# Mutating a minibinder against intraflagellar transport protein 25 homolog

The target was intraflagellar transport protein 25 homolog from Thripinae.

Target sequence: MLNETDMQDLALASHGCRISFSSCGHEDIASSQNIIDGSRSTFWTTTGLYPHSFIISFPKPINLSTITVRSYCVKNMLIEACSGNLSTGFVELKTLDMQLTDLHHQVSKVNLDSTTAHHLRFTIKDGFQEFCAIYKVEVFGTQLQHHL

Starting binder sequence: KLTITFRVADDDDDIIALSATVREKVGNDEVTRGIFLHKTDDNVILLVRARYASGRVDDALITVNEDVERFTVGGVRFEVTLDDDGDVTLEELD

Predicted complex (target, then binder):
């Protein structure tokens, strides 16, 4: 069993992770791809009104340990998981009620136990301002496939 | 007319994120304006929204590359300026 120092962020496009769905967003500068590009300084924001959502899909199912969300002006977020190959049948993992932080990123950490996910869905139900932003989602865990 | 200045002081972080919400009467309509400023050493990104009572939303995303940029949101013209101190001013034009 791996300890935390051996785990890597699995929510990276460079590791085959993808954004399989996102609410409509502004241009490439504020693209949902920025959530998994490995940068904490790029961001995703959307057109339109709340709610907003996105799905992070891993190349293979994982055992979740920790999810960290780096955001701005998010008030409520629902995190759901799906363990099947298709992005259907999502089950709630956690509802976050975030606090307003004037000049700093919100950092919300979720520790999970015995949770398997192939897909994670994040739904921003409401925010503190007309715009909110997601800077990064980090997901730590282990891949389940035999060739890991 | 609307004028907002974001003071962007030197700080401890590489990223400065600031926002404001302002309500404005345009004729008989009440318009909610959302403003989001994202600033790093390399770029300044401004988002401006006009939200109407009807639920209609107009958004603009502006990369501030010059001292002065002009744009329109919801039929209202704006000017954004970036001064020598790094402050960003958004001003409604005639």
């Amino acid at each position: 069993m791996l300890n935390e120092t051996d785990m890597q962020d699995l929510a990276l496009a460079s590791h085959g992770c993808r954004i399989s769905f996102s609410s409509c967003g502004h241009e490439d500068i504020a693209s949902s791809q920025n959530i998994i590009d490995g940068s904490r300084s790029t961001f995703w924001t959307t057109t339109g009104l709340y709610p907003h959502s996105f799905i992070i899909s891993f190349p293979k199912p994982i055992n979740l340990s920790t999810i960290t969300v780096r955001s701005y002006c998010v008030k409520n977020m629902l995190i759901e998981a799906c363990s099947g190959n298709l992005s259907t049948g999502f089950v709630e993992l956690k509802t976050l009620d975030m606090q307003l932080t004037d000049l700093h990123h919100q950092v919300s950490k979720v520790n999970l136990d015995s949770t398997t996910a192939h897909h994670l869905r994040f739904t921003i139900k409401d925010g503190f301002q007309e715009f909110c932003a997601i800077y990064k989602v980090e997901v730590f865990g282990t891949q389940l496939q035999h060739h890991l | 007319k609307l004028t907002i200045t974001f003071r962007v002081a030197d700080d401890d972080d590489d990223i400065i994120a600031l926002s404001a919400t302002v309500r404005e009467k345009v004729g008989n309509d009440e318009v909610t304006r959302g403003i989001f400023l994202h600033k790093t050493d390399d770029n300044v990104i401004l988002l401006v929204r006009a939200r109407y009572a009807s639920g209609r939303v107009d958004d603009a995303l502006i990369t501030v590359n010059e001292d002065v940029e002009r744009f329109t949101v919801g039929g209202v013209r704006f000017e954004v300026t970036l001064d020598d101190d790094g402050d960003v001013t958004l001003e409604e034009l005639d």

All structures and binding effects here were computed, not measured, and would need testing by experiment.

## The sheet facing target Gln129, Glu130 and Phe131

The first variant changed binder aspartate 59 to tyrosine, in strand 5. Of the two, this variant and the starting baseline, the better predicted binder was the baseline. Asp59 had rested against target Phe131, whereas Tyr59 lay against target Thr47, and binder His38 lost its hydrogen bond to the backbone of target Ser41. The bulky ring may have fitted poorly where a short polar group had been. Asp59 was retained.

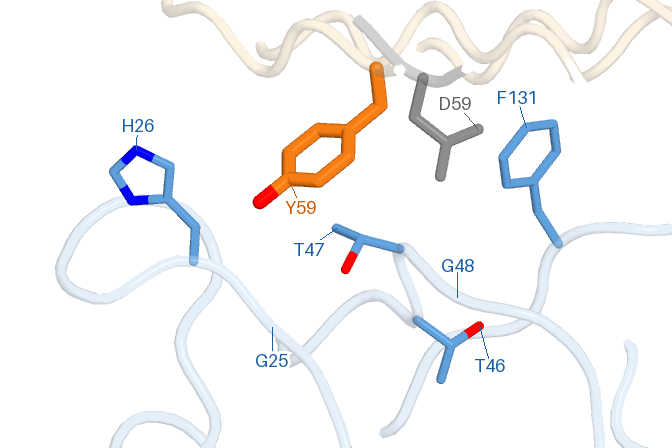
Binder aspartate 59 to tyrosine, with the old side chain gray, the new one orange, and target residues including Thr47 and Phe131 blue. Dashes in these pictures mark polar contacts in a single prediction; only those that persist from model to model count as bonds in the text.

In silico, mutating binder alanine 20 to leucine, in strand 2, left affinity about the same. Both side chains only grazed target Gln129, so the added hydrophobic bulk probably had little to bury against. The His38 hydrogen bond to target Ser41 disappeared, as did the contact of binder Leu47 with target Phe43, without evident cost. The baseline stood.

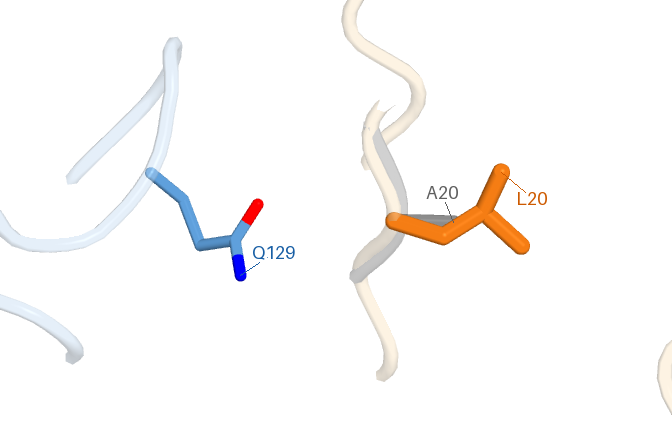
Binder alanine 20 to leucine, beside target Gln129.

What binder aspartate 59 to leucine produced was much weaker predicted binding. Leu59 kept the contact with target Phe131 and added Thr47, while binder Phe36 parted from target Ala133 and binder Leu47 from target His26. Together with the tyrosine result, this suggested that the site suited a small, charged side chain better than a hydrophobic one. The mutation was discarded.

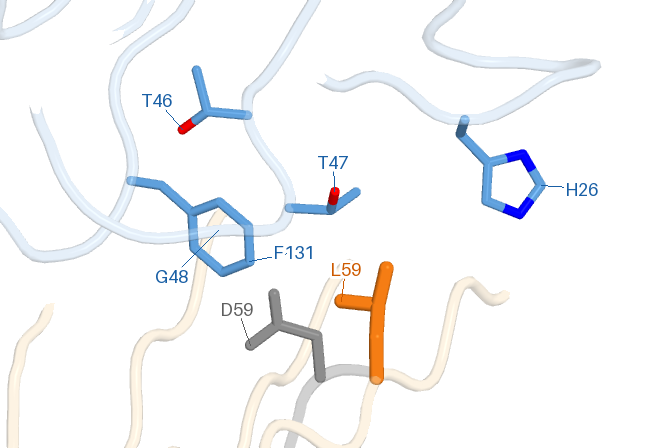
Binder aspartate 59 to leucine, with target His26, Thr47, Gly48 and Phe131.

For binder glycine 34 to serine, in strand 3, the prediction was weakened binding relative to the baseline. Gly34 had scarcely reached target Glu130 and Phe131. Ser34 met both and hydrogen-bonded to Glu130, but binder Thr32 lost its own contact with that glutamate. Even a small side chain may have crowded this spot enough to outweigh a new hydrogen bond. Gly34 stayed.

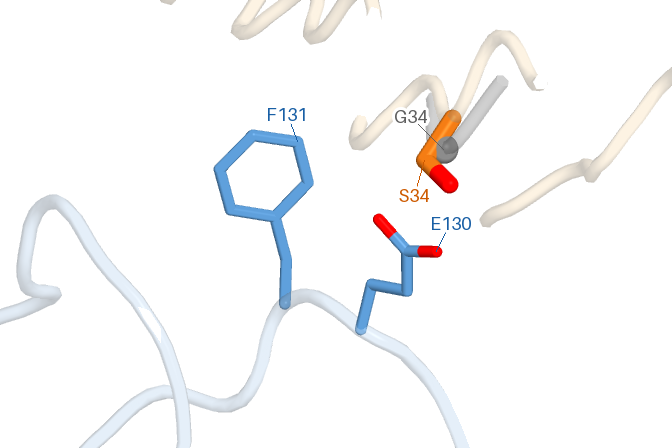
Binder glycine 34 to serine, beside target Glu130 and Phe131.

The next variant combined binder arginine 51 to tyrosine, in strand 4, with glycine 55 to glutamine, in strand 5. Between it and the baseline, the better predicted binder was the baseline by far. Arg51 had formed a salt bridge with target Glu130, and Gly55 had brushed target Leu49. The variant could not be placed reliably on the target, so its contacts were unknown. Loss of the charge pair was a plausible cause, but neither mutation was tested alone. Both were dropped.

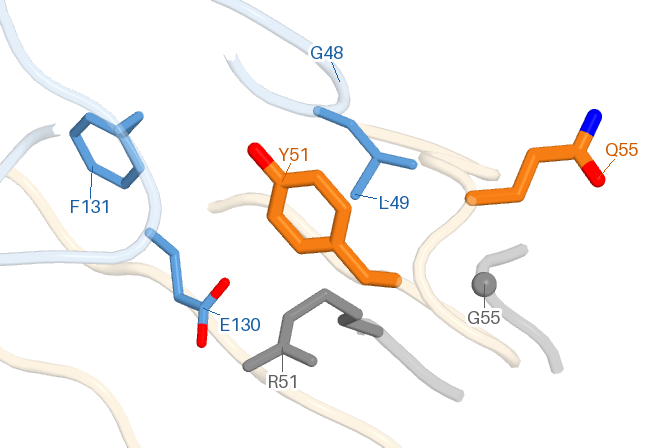
Binder arginine 51 to tyrosine and glycine 55 to glutamine, with target Gly48, Leu49, Glu130 and Phe131.

## The flanks near target Tyr72, Tyr135 and His26

In silico, binder leucine 18 to arginine together with alanine 20 to lysine, both in strand 2, raised affinity. Leu18 had only skimmed target Tyr72, whereas Arg18 lay against target Leu103, a contact that the long hydrocarbon stem of arginine can support. Lys20, like the alanine, hardly met target Gln129.

Nearby, the backbone hydrogen bond to target Tyr72 passed from binder Ser19 to binder Ala17, which also reached target Tyr135. Ser19 gave up its other hydrogen bond to Tyr72 and gained one to the backbone of target Phe131. The strand may have settled more favorably, although neither mutation could be credited separately. This variant became the baseline.

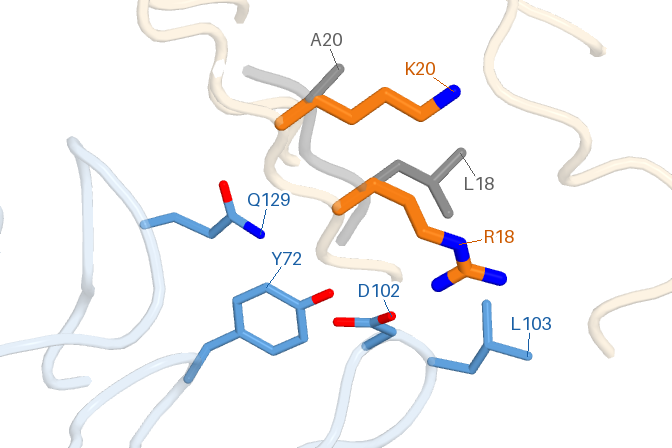
Binder leucine 18 to arginine and alanine 20 to lysine, with target Tyr72, Asp102, Leu103 and Gln129.

Binder isoleucine 15 to lysine, in a loop, and leucine 61 to methionine, in strand 5, together produced essentially unaltered predicted binding. Ile15 had touched target Arg40, Ser41 and Tyr135 and made a backbone hydrogen bond to His105. Lys15 instead bonded to the Arg40 backbone and lay against His105 and Tyr135. Met61 kept target His26 but lost Ile29. Gains and losses may have balanced, and neither mutation was kept.

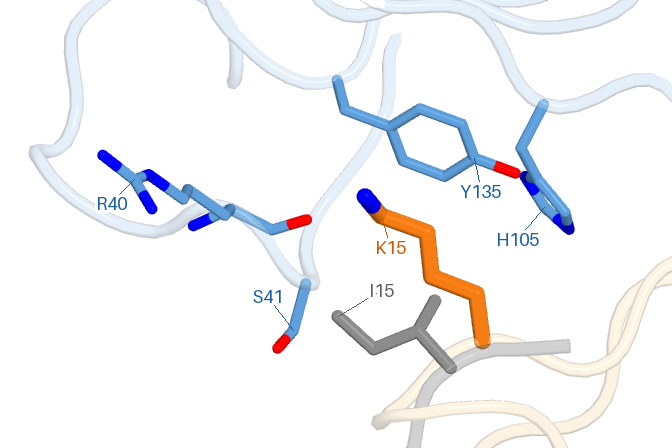
Binder isoleucine 15 to lysine, with target Arg40, Ser41, His105 and Tyr135.

## The center around target Thr45, Gly48 and Phe131

For binder leucine 47 to asparagine, in strand 4, computed binding improved on the baseline. Leu47 had sat among target His26, Phe43, Thr45 and Phe131. Asn47 stayed against Thr45 and Phe131 and formed hydrogen bonds to His26 and Thr45. Despite its aromatic rings, this patch offered polar partners, which an amide of about leucine's size probably satisfied better. Asn47 was carried forward.

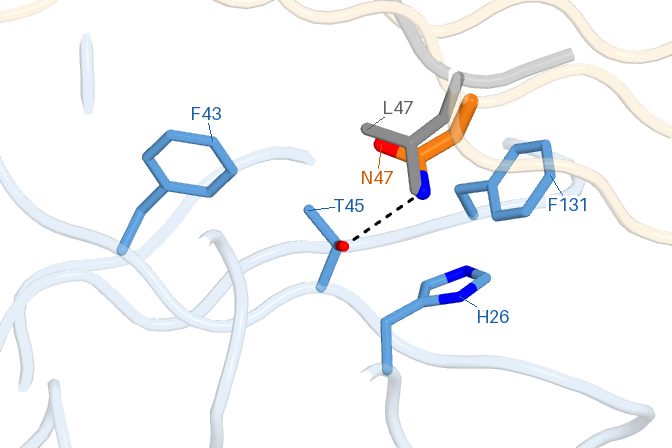
Binder leucine 47 to asparagine, among target His26, Phe43, Thr45 and Phe131.

Further along strand 4 came binder arginine 49 to lysine. Of variant and baseline, the baseline was predicted to bind far better. Like Arg49, Lys49 made a salt bridge with target Glu130, hydrogen-bonded to the backbones of target Gly48 and Glu130, and touched Phe131. It no longer nestled against Gly48, however. Binder Asn47 also lost its hydrogen bond to target Thr45, binder Asp14 its salt bridge with target Arg40, and binder Phe36 its contact with target Cys73. These scattered changes did not clearly explain so large a drop. Arg49 remained.

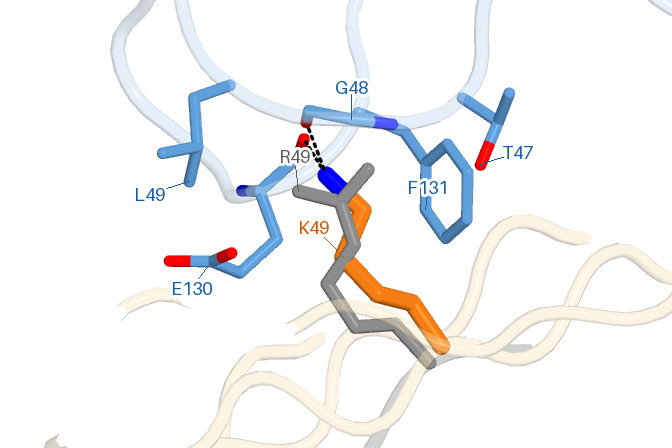
Binder arginine 49 to lysine, with target Gly48, Glu130 and Phe131.

In silico, binder phenylalanine 36 to leucine, in strand 3, increased affinity. The ring had contacted target Thr45, Tyr72, Cys73, Phe131, Cys132 and Ala133. Leu36 kept only Thr45, Tyr72 and Phe131, and nothing was gained elsewhere, so contacts alone did not account for the result. A smaller hydrophobic side chain may have fitted with less strain. Leu36 joined the baseline.

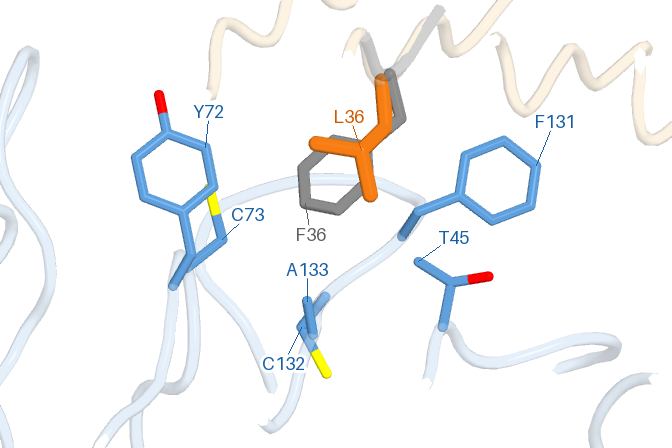
Binder phenylalanine 36 to leucine, with target Thr45, Tyr72, Cys73, Phe131, Cys132 and Ala133.

What binder serine 19 to phenylalanine and arginine 49 to tyrosine jointly produced was much weaker predicted binding. Ser19 had rested on target Gln129, while Arg49 had linked target Gly48, Glu130 and Phe131. No dependable bound arrangement emerged for the variant. Removing the positive charge or crowding strand 2 with a ring could each have contributed. The pair was rejected.

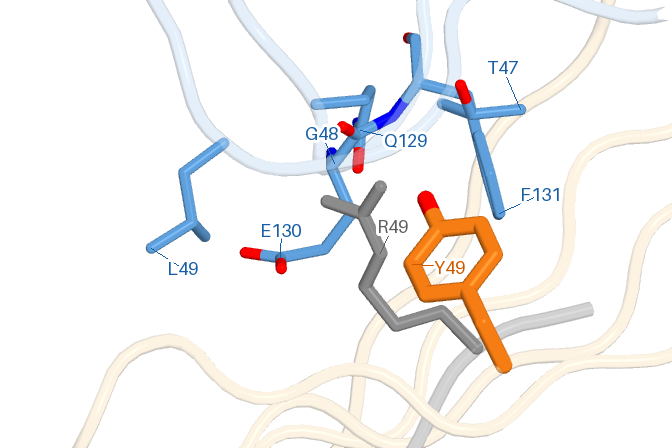
Binder arginine 49 to tyrosine, with the variant overlaid on the earlier design's pose near target Gly48, Gln129, Glu130 and Phe131.

Binder arginine 49 to lysine was then tried on the baseline containing Leu36, and predicted binding was about unchanged. Lys49 again preserved the salt bridge to target Glu130 and the hydrogen bonds to the target backbone. This time binder Asn47 did not lose its bond to target Thr45, and binder Asp59 shifted from target Phe131 to Thr47. Tolerance of lysine thus appeared to depend on the surroundings, including binder position 36. The baseline kept Arg49.

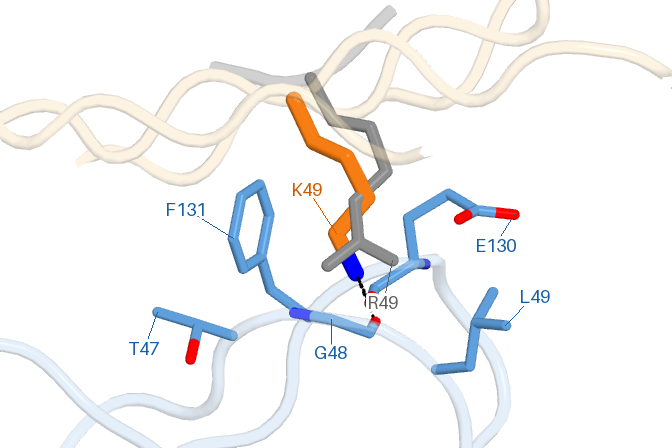
Binder arginine 49 to lysine, with target Thr47, Gly48, Leu49, Glu130 and Phe131.

## The binder's acidic loop and middle strands

In silico, binder aspartate 11 to glutamate, in the loop before strand 2, made no appreciable difference to affinity. Asp11 had only a glancing contact with target Leu103, and Glu11 had no persistent partner. The position probably contributed little with either acid, and the mutation was not adopted.

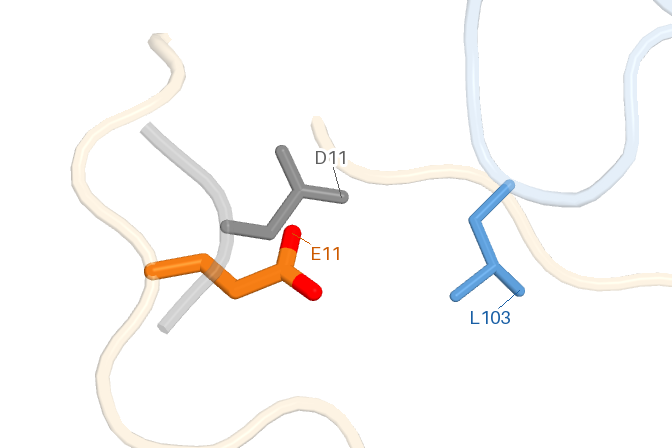
Binder aspartate 11 to glutamate, shown with target Leu103.

Mutating binder leucine 36 to proline produced far weaker predicted binding. Leu36 had lain against target Thr45, Tyr72 and Phe131, but the variant's position on the target was too uncertain to assign contacts. Proline lacks a backbone amide hydrogen and restricts backbone angles, so it may have distorted strand 3. Leu36 was retained.

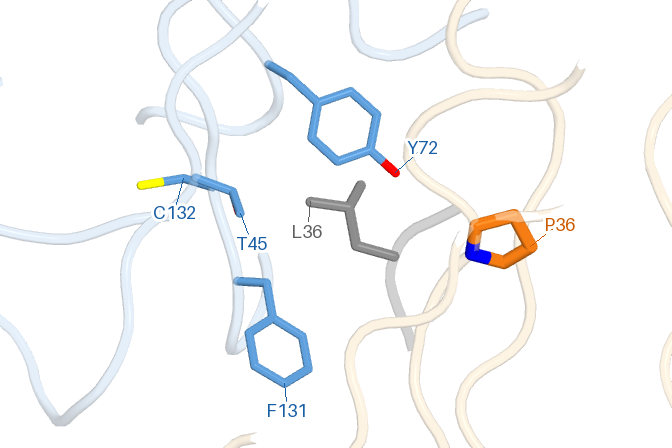
Binder leucine 36 to proline, with target Thr45, Tyr72, Phe131 and Cys132.

For binder aspartate 14 to glutamine, in the loop, combined with arginine 51 to tyrosine, computed binding fell far below the baseline. Asp14 had touched target Arg40, whereas Gln14 found no lasting contact. Tyr51 lay against target Glu130 and Phe131 but could not replace the salt bridge to Glu130. Binder Thr21 also lost its hydrogen bond to target Gln129. Both variants containing Tyr51 had fared badly, which suggested that the charge mattered, although neither isolated it. The baseline was kept.

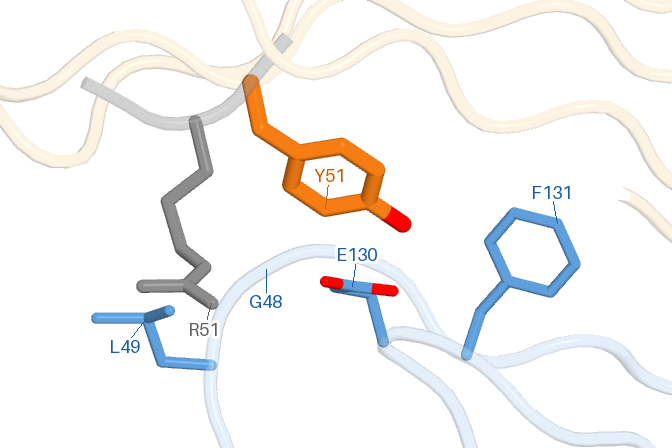
Binder arginine 51 to tyrosine, with target Gly48, Leu49, Glu130 and Phe131.

Another loop variant changed binder aspartate 13 to glutamate. Of this variant and the baseline, neither was clearly the better predicted binder. Asp13 had no consistent target contact in this baseline, and the longer Glu13 only just reached target His104, probably too lightly to matter. Asp13 stayed.

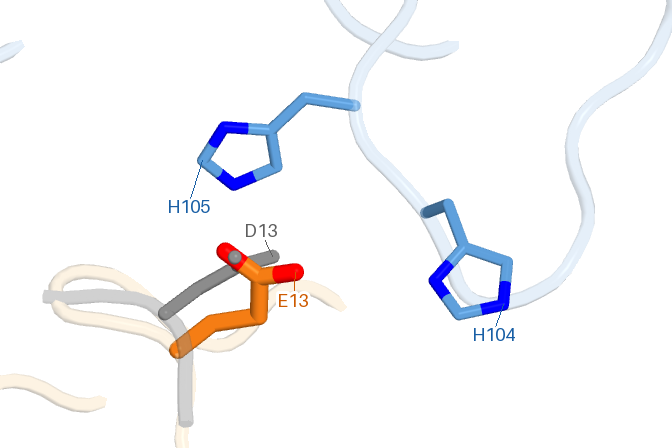
Binder aspartate 13 to glutamate, near target His104 and His105.

## The interface as a whole

The best design carried leucine 18 to arginine, alanine 20 to lysine, phenylalanine 36 to leucine and leucine 47 to asparagine. It was predicted to bind far better than the starting binder, with a confidently modelled interface.

Final binder sequence: KLTITFRVADDDDDIIARSKTVREKVGNDEVTRGILLHKTDDNVILNVRARYASGRVDDALITVNEDVERFTVGGVRFEVTLDDDGDVTLEELD

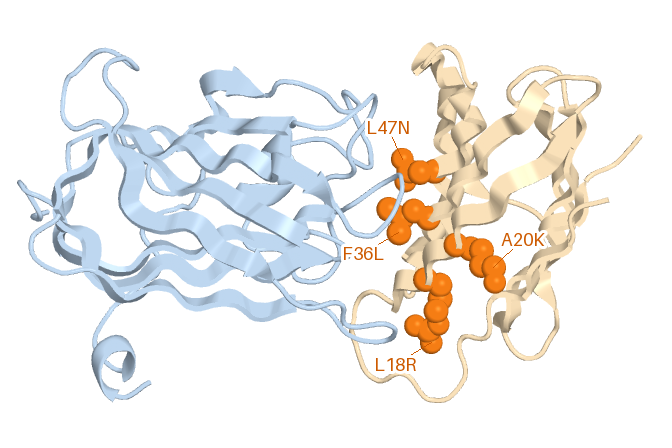
The whole final complex, with the target pale blue, the binder pale orange and the side chains that differ from the start as orange spheres.

The predictions favored a sheet that covered target Phe131 and offered positive charge to target Glu130. Binder Arg49 and Arg51 supplied that charge, with lysine at 49 tolerated only once Leu36 was present. At the center, the preferred residues were a moderately sized hydrophobic leucine at binder position 36, an asparagine at 47 that could hydrogen-bond to target Thr45, glycine at 34, and a short, acidic aspartate at 59 beside the backbone of target Gly48.

Around this center, binder Ile15 and His38 met target Phe43 and Tyr135, while hydrophobic binder Ile45, Val57 and Leu61 covered target Ile29, Leu49 and His26, respectively. Strand 2 ran along target Tyr72 and Gln129, and its long, basic Arg18 and Lys20 were favored as a pair. Lengthening the acids at binder positions 11 and 13 made little predicted difference.

The predictions argued against tyrosine or leucine at binder position 59, serine at 34, proline at 36, and combinations that replaced Arg49 or Arg51 with tyrosine. They favored a match in size, polarity and charge over simply touching more of the target.